The target is thioredoxin domain-containing protein 12 from Euthyneura.

Target sequence: MAPFMMLAASALLGSVSAATEQMKSWGKNIHWVSFKEGQRIAREQKKPAMVVIHKSWCRACKALRPRFANSPEIEAMSNDFIMINVEDDDEPRGSEYKPDGAYIPRILFLGPDGQVLNHVFNQKGNSMYKFYYSDAFSIVESMKQVLRLTSGSGRSPVFKGREL

Starting minibinder sequence: MGVYETREAYLAALEEYSEHALEHLEEFLGMEFEADYDGIQLYIVPEDDGVRLVRRRPGQSPDDYEPATPEERAAVERVRRRLAQ

This is the structural model for those sequences.
Amino acid sequence: MAPFMMLAASALLGSVSAATEQMKSWGKNIHWVSFKEGQRIAREQKKPAMVVIHKSWCRACKALRPRFANSPEIEAMSNDFIMINVEDDDEPRGSEYKPDGAYIPRILFLGPDGQVLNHVFNQKGNSMYKFYYSDAFSIVESMKQVLRLTSGSGRSPVFKGREL
Amino acid sequence: MGVYETREAYLAALEEYSEHALEHLEEFLGMEFEADYDGIQLYIVPEDDGVRLVRRRPGQSPDDYEPATPEERAAVERVRRRLAQ
Repeated sequence: MAPFMMLAASALLGSVSAATEQMKSWGKNIHWVSFKEGQRIAREQKKPAMVVIHKSWCRACKALRPRFANSPEIEAMSNDFIMINVEDDDEPRGSEYKPDGAYIPRILFLGPDGQVLNHVFNQKGNSMYKFYYSDAFSIVESMKQVLRLTSGSGRSPVFKGREL
Repeated sequence: MGVYETREAYLAALEEYSEHALEHLEEFLGMEFEADYDGIQLYIVPEDDGVRLVRRRPGQSPDDYEPATPEERAAVERVRRRLAQ
């Protein structure tokens, strides 16, 4: 019994690598997952996802990281999202993940079925680089928008007013 | 993917991205704009007084990158001169 449980726990703890440490640098209390894992979990749990796309050498990414990590609002709201962190070559390469261009950093939101929500972007940011965020406030505003768009199923289960 | 299929389209994109970056340096400081061509990822990076070009291939160490080619540097210089006038 214990050896079997220990083996499973050790395998999970054994995956705490440099990549896991870099993910935690974006918020140690956020449950970060990889892109493939996050897509799978989002579909299984019917939850929206946030995808943070960054490069380890990118100065704007390094500047955003502490602002992101130190936001109590992002941390609290992260429980309603699948939080996906992709660094360097882990970036998804499909054109749907570059809706308005290939620039770094980018933050994208996925609906529960894994589609990119192109209409969710930094509305107070530059209109040519819509998915560039430089502060936690703008990120939180987009997180709120996603929850409003997807919360038709997130309202009280006993209230049926939303079926219209 | 090779975002650009021809060298001419690639260099034109480099000029376009460089122009926008140079016009908005403070706003986009340290962002990276990527143009892919012929197996190369070229990053155009706004900095305090211009743009820096970083060439790499997928899978290279984050600390390893190549200097820009003369053609790539010339494209940025053409933009700089155009904007200075």

All structures and outcomes here are computed, with each mutation's effect inferred from a model of the complex rather than measured.

The first variant changes the binder's F to I at position 33, E to F at 34 and R to F at 56. F33 rests against target Y103 and Y129, while E34 forms a salt bridge with target R93 and a backbone hydrogen bond with A102. R56 lies against target W57 and pairs with D89. Predicted affinity decreases sharply, and the model cannot place the binder reliably. Lost charge pairs and lost aromatic packing could both contribute.

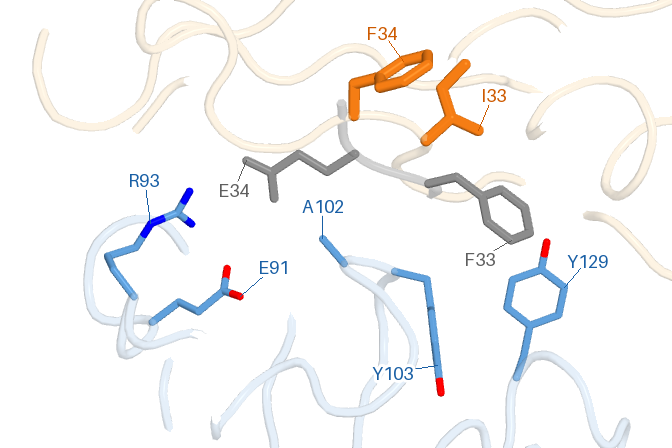
F to I at 33 and E to F at 34, overlaid on the earlier pose near target R93, Y103 and Y129, with old side chains gray, new ones orange and target residues blue. Throughout, dashed lines are the polar contacts of just the one model drawn; a bond that most other predictions lack is treated as absent in the text.

Again from the starting design come E to K at position 32, E to R at 34 and R to L at 56. Binder E32 hydrogen-bonds to target W57, touches C58 and pairs its backbone with I104; the other two residues supply the salt bridges. This variant ranks far lower, with no dependable binding geometry. Reversing the charge at 34 may set it against target R93, and leucine cannot pair with target D89.

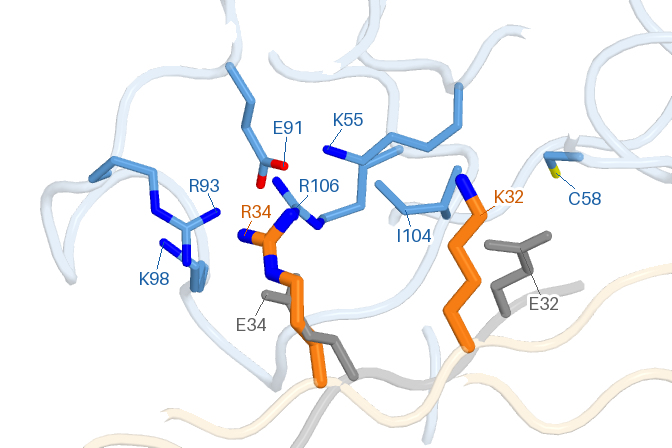
E to K at 32 and E to R at 34, overlaid on the earlier pose near target C58, R93 and I104.

R to F at position 56 is then tested alone, replacing the binder strand residue that meets target W57 and D89. The mutation is expected to hurt badly, and the binder's placement becomes uncertain. Arginine can both lie against an indole ring and complement a carboxylate, whereas phenylalanine offers only the packing.

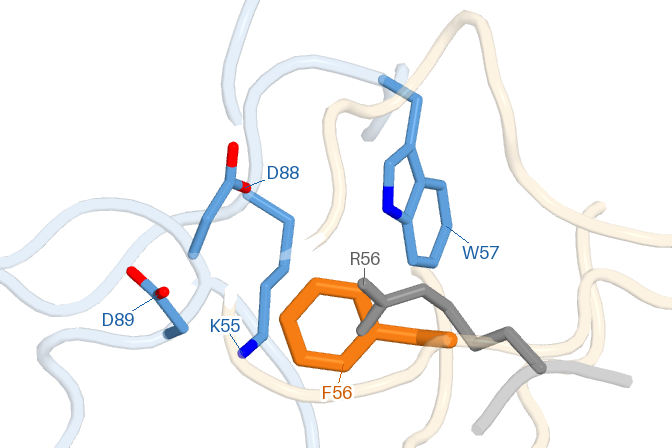
R to F at 56, near target W57 and D89.

The next variant combines E to Q at position 23, E to P at 32 and V to A at 79. Binder E23 and V79 sit in helices without lasting target contacts, while E32 engages target W57, C58 and I104. It is predicted to bind much worse and finds no convincing orientation. Proline is the natural suspect, since it lacks the amide hydrogen often needed for backbone pairing, but it is not tested alone.

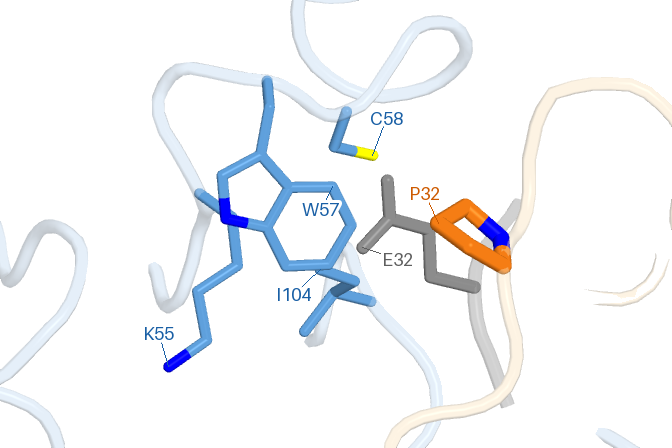
E to P at 32, near target W57, C58 and I104.

F to N at position 28 comes with L to A at 29 and F to L at 33. Binder F28, in the first helix, meets target N126, Y129 and Y132; L29 grazes target R59 and A60; F33 lies against target Y103 and Y129. The set ranks far below the start, with no settled docking arrangement. Shrinking all three side chains probably leaves too little nonpolar surface for the target's tyrosines.

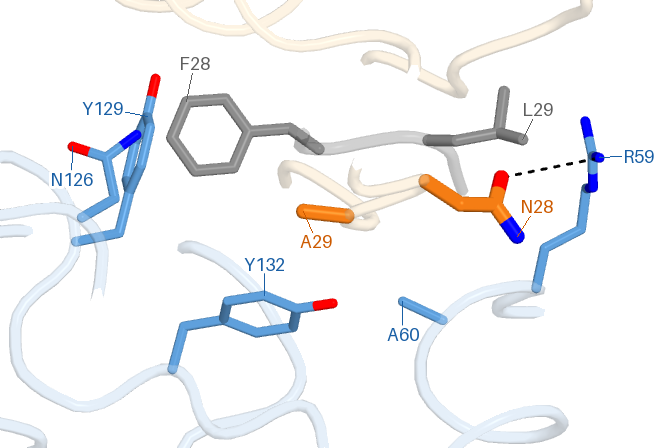
F to N at 28 and L to A at 29, near target R59, A60, Y129 and Y132.

Y to R at position 65 alters a binder loop residue with no consistent target contact. Predicted affinity increases greatly, and this variant becomes the current lead. R65 reaches target W57, plausibly because a long, positively charged side chain suits the face of a tryptophan. Elsewhere, binder M1 gains a backbone hydrogen bond with target A102, and binder L29 settles against target R59.

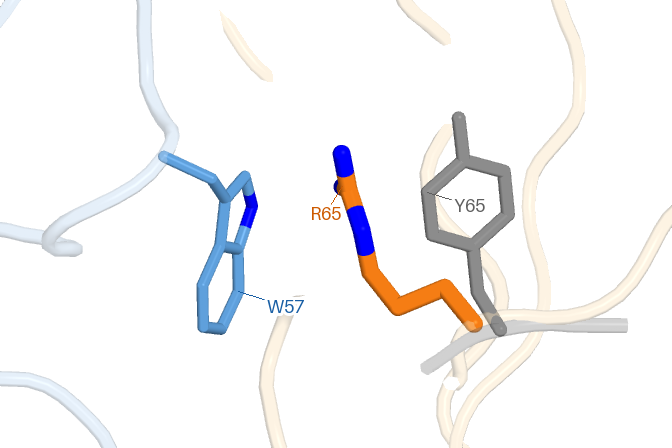
Y to R at 65, beside target W57.

On this background, L to V at position 29 shortens the binder loop residue resting against target R59. The variant ranks lower. Valine only brushes R59, suggesting that leucine's extra reach is useful here.

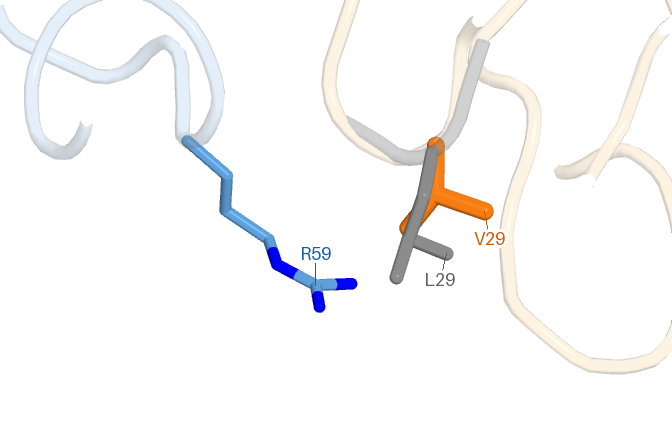
L to V at 29, beside target R59.

H to Q at position 20 replaces a residue in the binder's first helix that touches target M128 and hydrogen-bonds to Y129. The mutation is predicted to be harmless, though no gain, so the current lead stays. Q20 keeps the M128 contact without the hydrogen bond, which therefore appears dispensable.

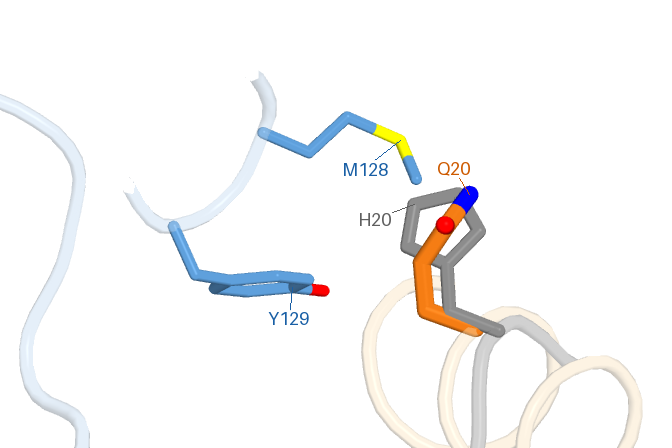
H to Q at 20, near target M128 and Y129.

Another variant carries G to M at position 30, E to D at 32 and D to Q at 36. In the current lead, binder G30 and E32 make backbone hydrogen bonds with target A60 and I104 respectively, and binder D36 pairs with target R93. Predicted affinity falls steeply. Binder M30 takes over the I104 bond, D32 moves to target A102 near the like-charged E91, and Q36 loses the salt bridge. The segment seems to have slipped along the target, with binder F28 and L29 also losing contacts.

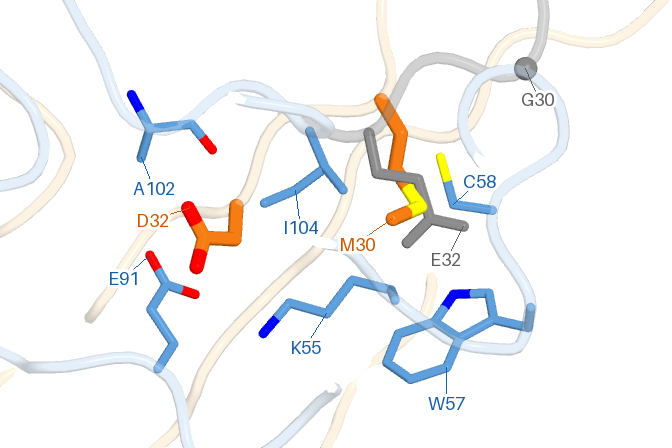
G to M at 30 and E to D at 32, with the old binder overlaid on the new pose near target W57, E91, A102 and I104.

Next are F to S at position 28, Y to V at 43 and R to N at 56. Binder F28 touches target N126 and Y129, Y43 lies against target W57 and I104, and R56 meets target W57 and D89. Together the mutations are predicted to be very harmful, leaving the binder's position unresolved. Smaller side chains probably strip packing from both the tryptophan and the tyrosine patch.

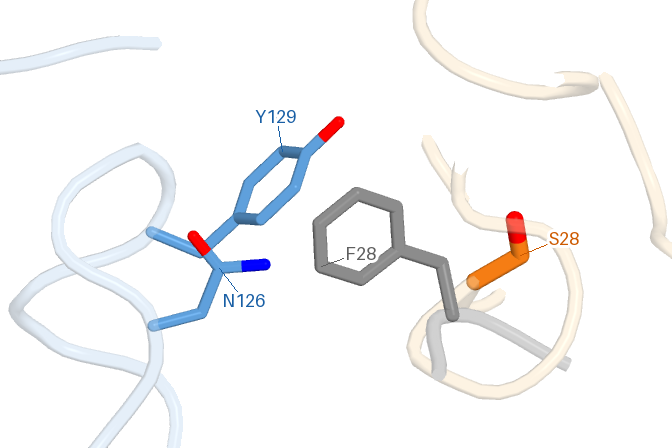
F to S at 28, near target N126 and Y129.

E to R at position 27, E to W at 32 and R to F at 56 follow. Binder E27 hydrogen-bonds to target N126, while E32 and R56 both engage target W57. The variant ranks much lower and yields no trustworthy complex. The mutation at 56 was damaging alone in the starting design, so little can be concluded about the other two.

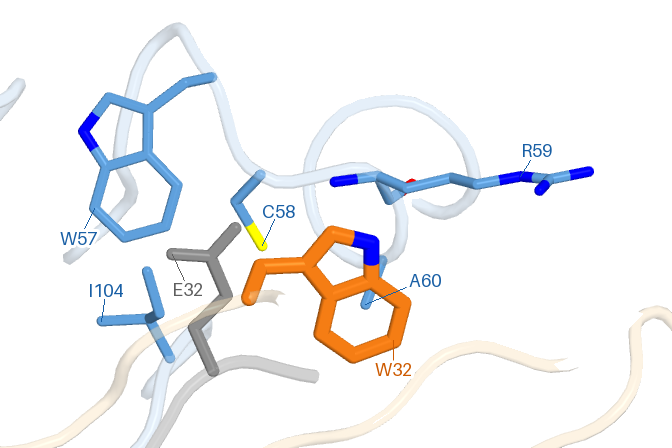
E to W at 32, near target W57, C58 and I104.

A further set is M to F at position 1, M to L at 31 and E to M at 32. Binder M1 bonds through its backbone to target A102, M31 lies against target Y103 and Y132, and E32 hydrogen-bonds to target W57. Binding is predicted to be far weaker. Binder F1 makes only glancing contact, L31 trades target Y103 for Y129, and M32 keeps its backbone pairing but loses the W57 hydrogen bond. Binder E34 and R65 also let go of target R93 and W57, so the added nonpolar contacts apparently fail to offset the losses.

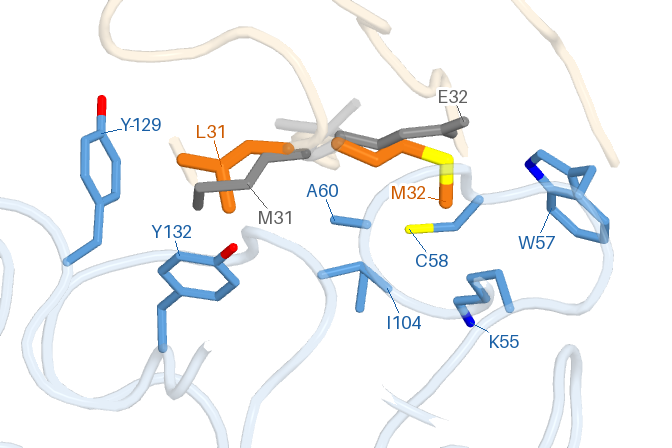
M to L at 31 and E to M at 32, near target W57, I104, Y129 and Y132.

F to Y at position 33 adds a hydroxyl to the binder ring lying against target Y103 and Y129. This is expected to hurt considerably. The ring keeps both partners, so its own contacts do not explain the result. The hydroxyl may nudge the binder aside, since binder M1, L29 and E34 lose their links to target A102, R59 and R93.

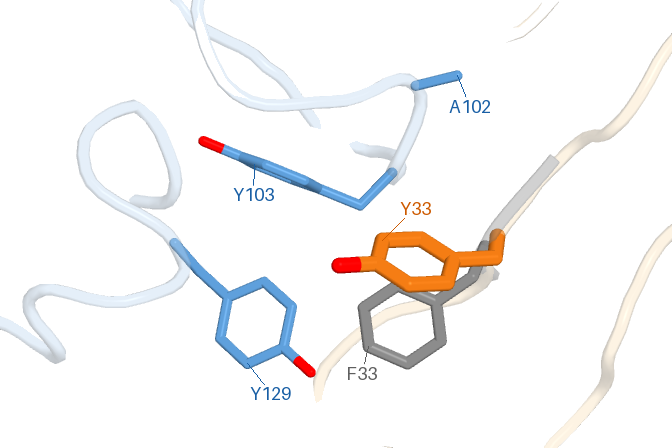
F to Y at 33, near target Y103 and Y129.

The following variant has E to I at position 32, E to D at 34 and G to V at 59. The binder glutamates pair with the target backbone at I104 and A102, and the backbone of binder G59 hydrogen-bonds to target D89. It ranks far below the current lead, and the model settles on no clear arrangement. Isoleucine has no polar side chain, aspartate shortens the reach toward target R93, and valine may strain the loop; their shares cannot be separated.

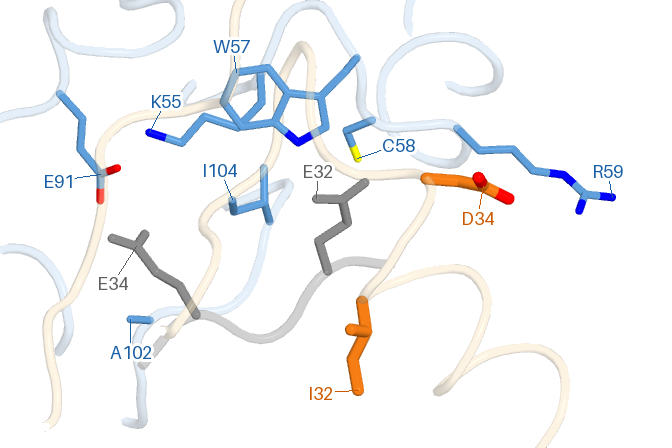
E to I at 32 and E to D at 34, overlaid on the earlier pose near target W57, A102 and I104.

Y to Q at position 43 replaces the binder strand residue spanning target W57 and I104. Predicted affinity decreases markedly. Q43 touches W57 but no longer I104, and binder E34 switches its salt bridge from target R93 to K55. A broad ring probably fills this space better than a flexible amide.

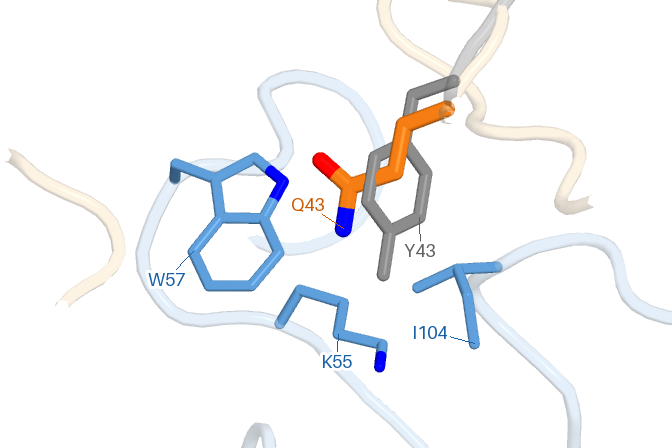
Y to Q at 43, near target K55, W57 and I104.

F to L at position 28 is combined with D to E at 63 and V to A at 79. Binder F28 touches target N126 and Y129, while D63 and V79 have no persistent target contact. The variant is predicted to bind better and becomes the current lead, carrying all three mutations forward. L28 keeps only Y129, which binder M31 now also reaches; binder M1 and L29 lose their contacts, and E63 and A79 make none. Leucine may allow a closer fit at the tyrosines, but no mutation can be credited individually.

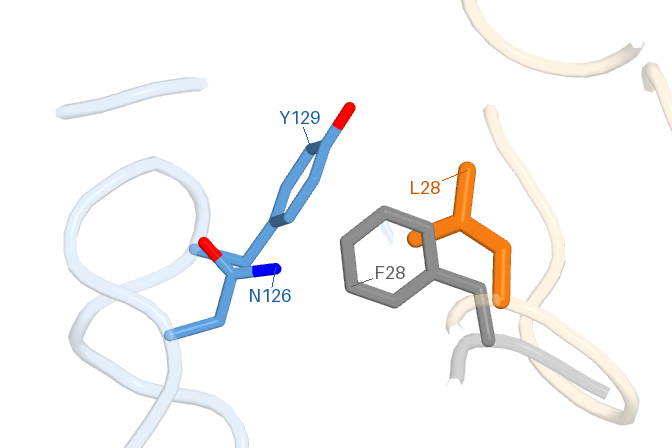
F to L at 28, near target N126 and Y129.

M to F at position 31 changes the binder loop residue now nestled among target Y103, Y129 and Y132. The mutation is predicted to be strongly harmful, and the docking becomes unreliable. Flexible methionine can probably adapt to a space that a rigid ring cannot fit.

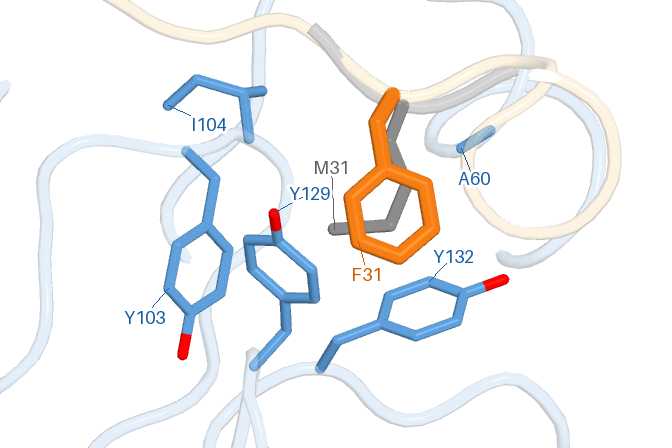
M to F at 31, near target Y103, Y129 and Y132.

G to A at position 30, E to R at 32 and Y to D at 43 are made together. Binder G30 bonds to the backbone of target A60, and E32 and Y43 both engage target W57 and I104. The variant ranks far lower, without a credible placement. Losing the ring at 43 may be enough, given the glutamine result, although the loop mutations could add to the damage.

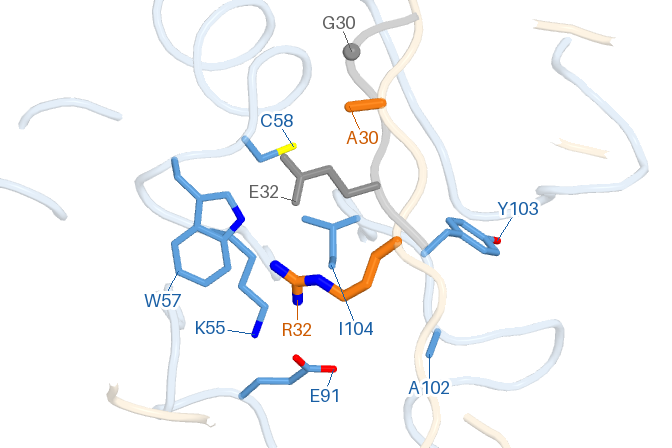
G to A at 30 and E to R at 32, overlaid on the earlier pose near target W57, C58 and I104.

The best design overall carries F to L at 28, D to E at 63, Y to R at 65 and V to A at 79. It ranks far higher than the start, and its interface is modelled with confidence.

Final sequence: MGVYETREAYLAALEEYSEHALEHLEELLGMEFEADYDGIQLYIVPEDDGVRLVRRRPGQSPEDREPATPEERAAVERARRRLAQ

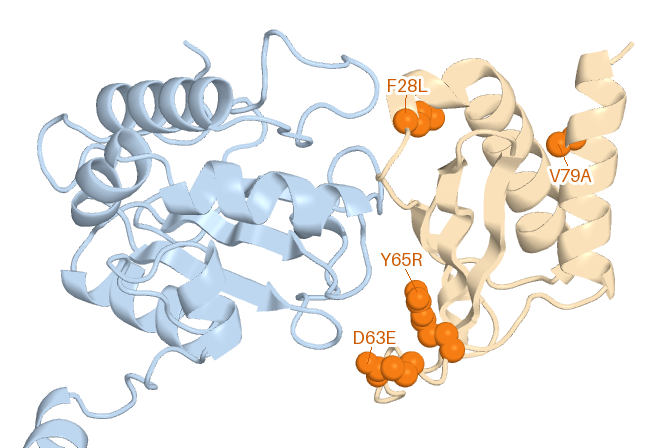
The final complex, with the target pale blue, the binder pale orange and side chains that differ from the start as orange spheres.

The predictions favor a binder that surrounds target W57 with an aromatic ring at 43 and arginines at 56 and 65, with R56 also pairing with target D89. Against target Y103, Y129 and Y132, they favor closely fitted nonpolar side chains: flexible methionine at 31, phenylalanine at 33 and leucine or phenylalanine at 28. Binder G30, E32 and E34 pair with the target backbone at A60, I104 and A102, while binder E34 and D36 complement target R93. These glycine and acidic residues look worth keeping, although they were only changed in combinations. Binder position 20 tolerates glutamine. The clearest things to avoid are a ring at 31, an added hydroxyl at 33, loss of the ring at 43, phenylalanine in place of arginine at 56 and, less severely, shortening the leucine at 29.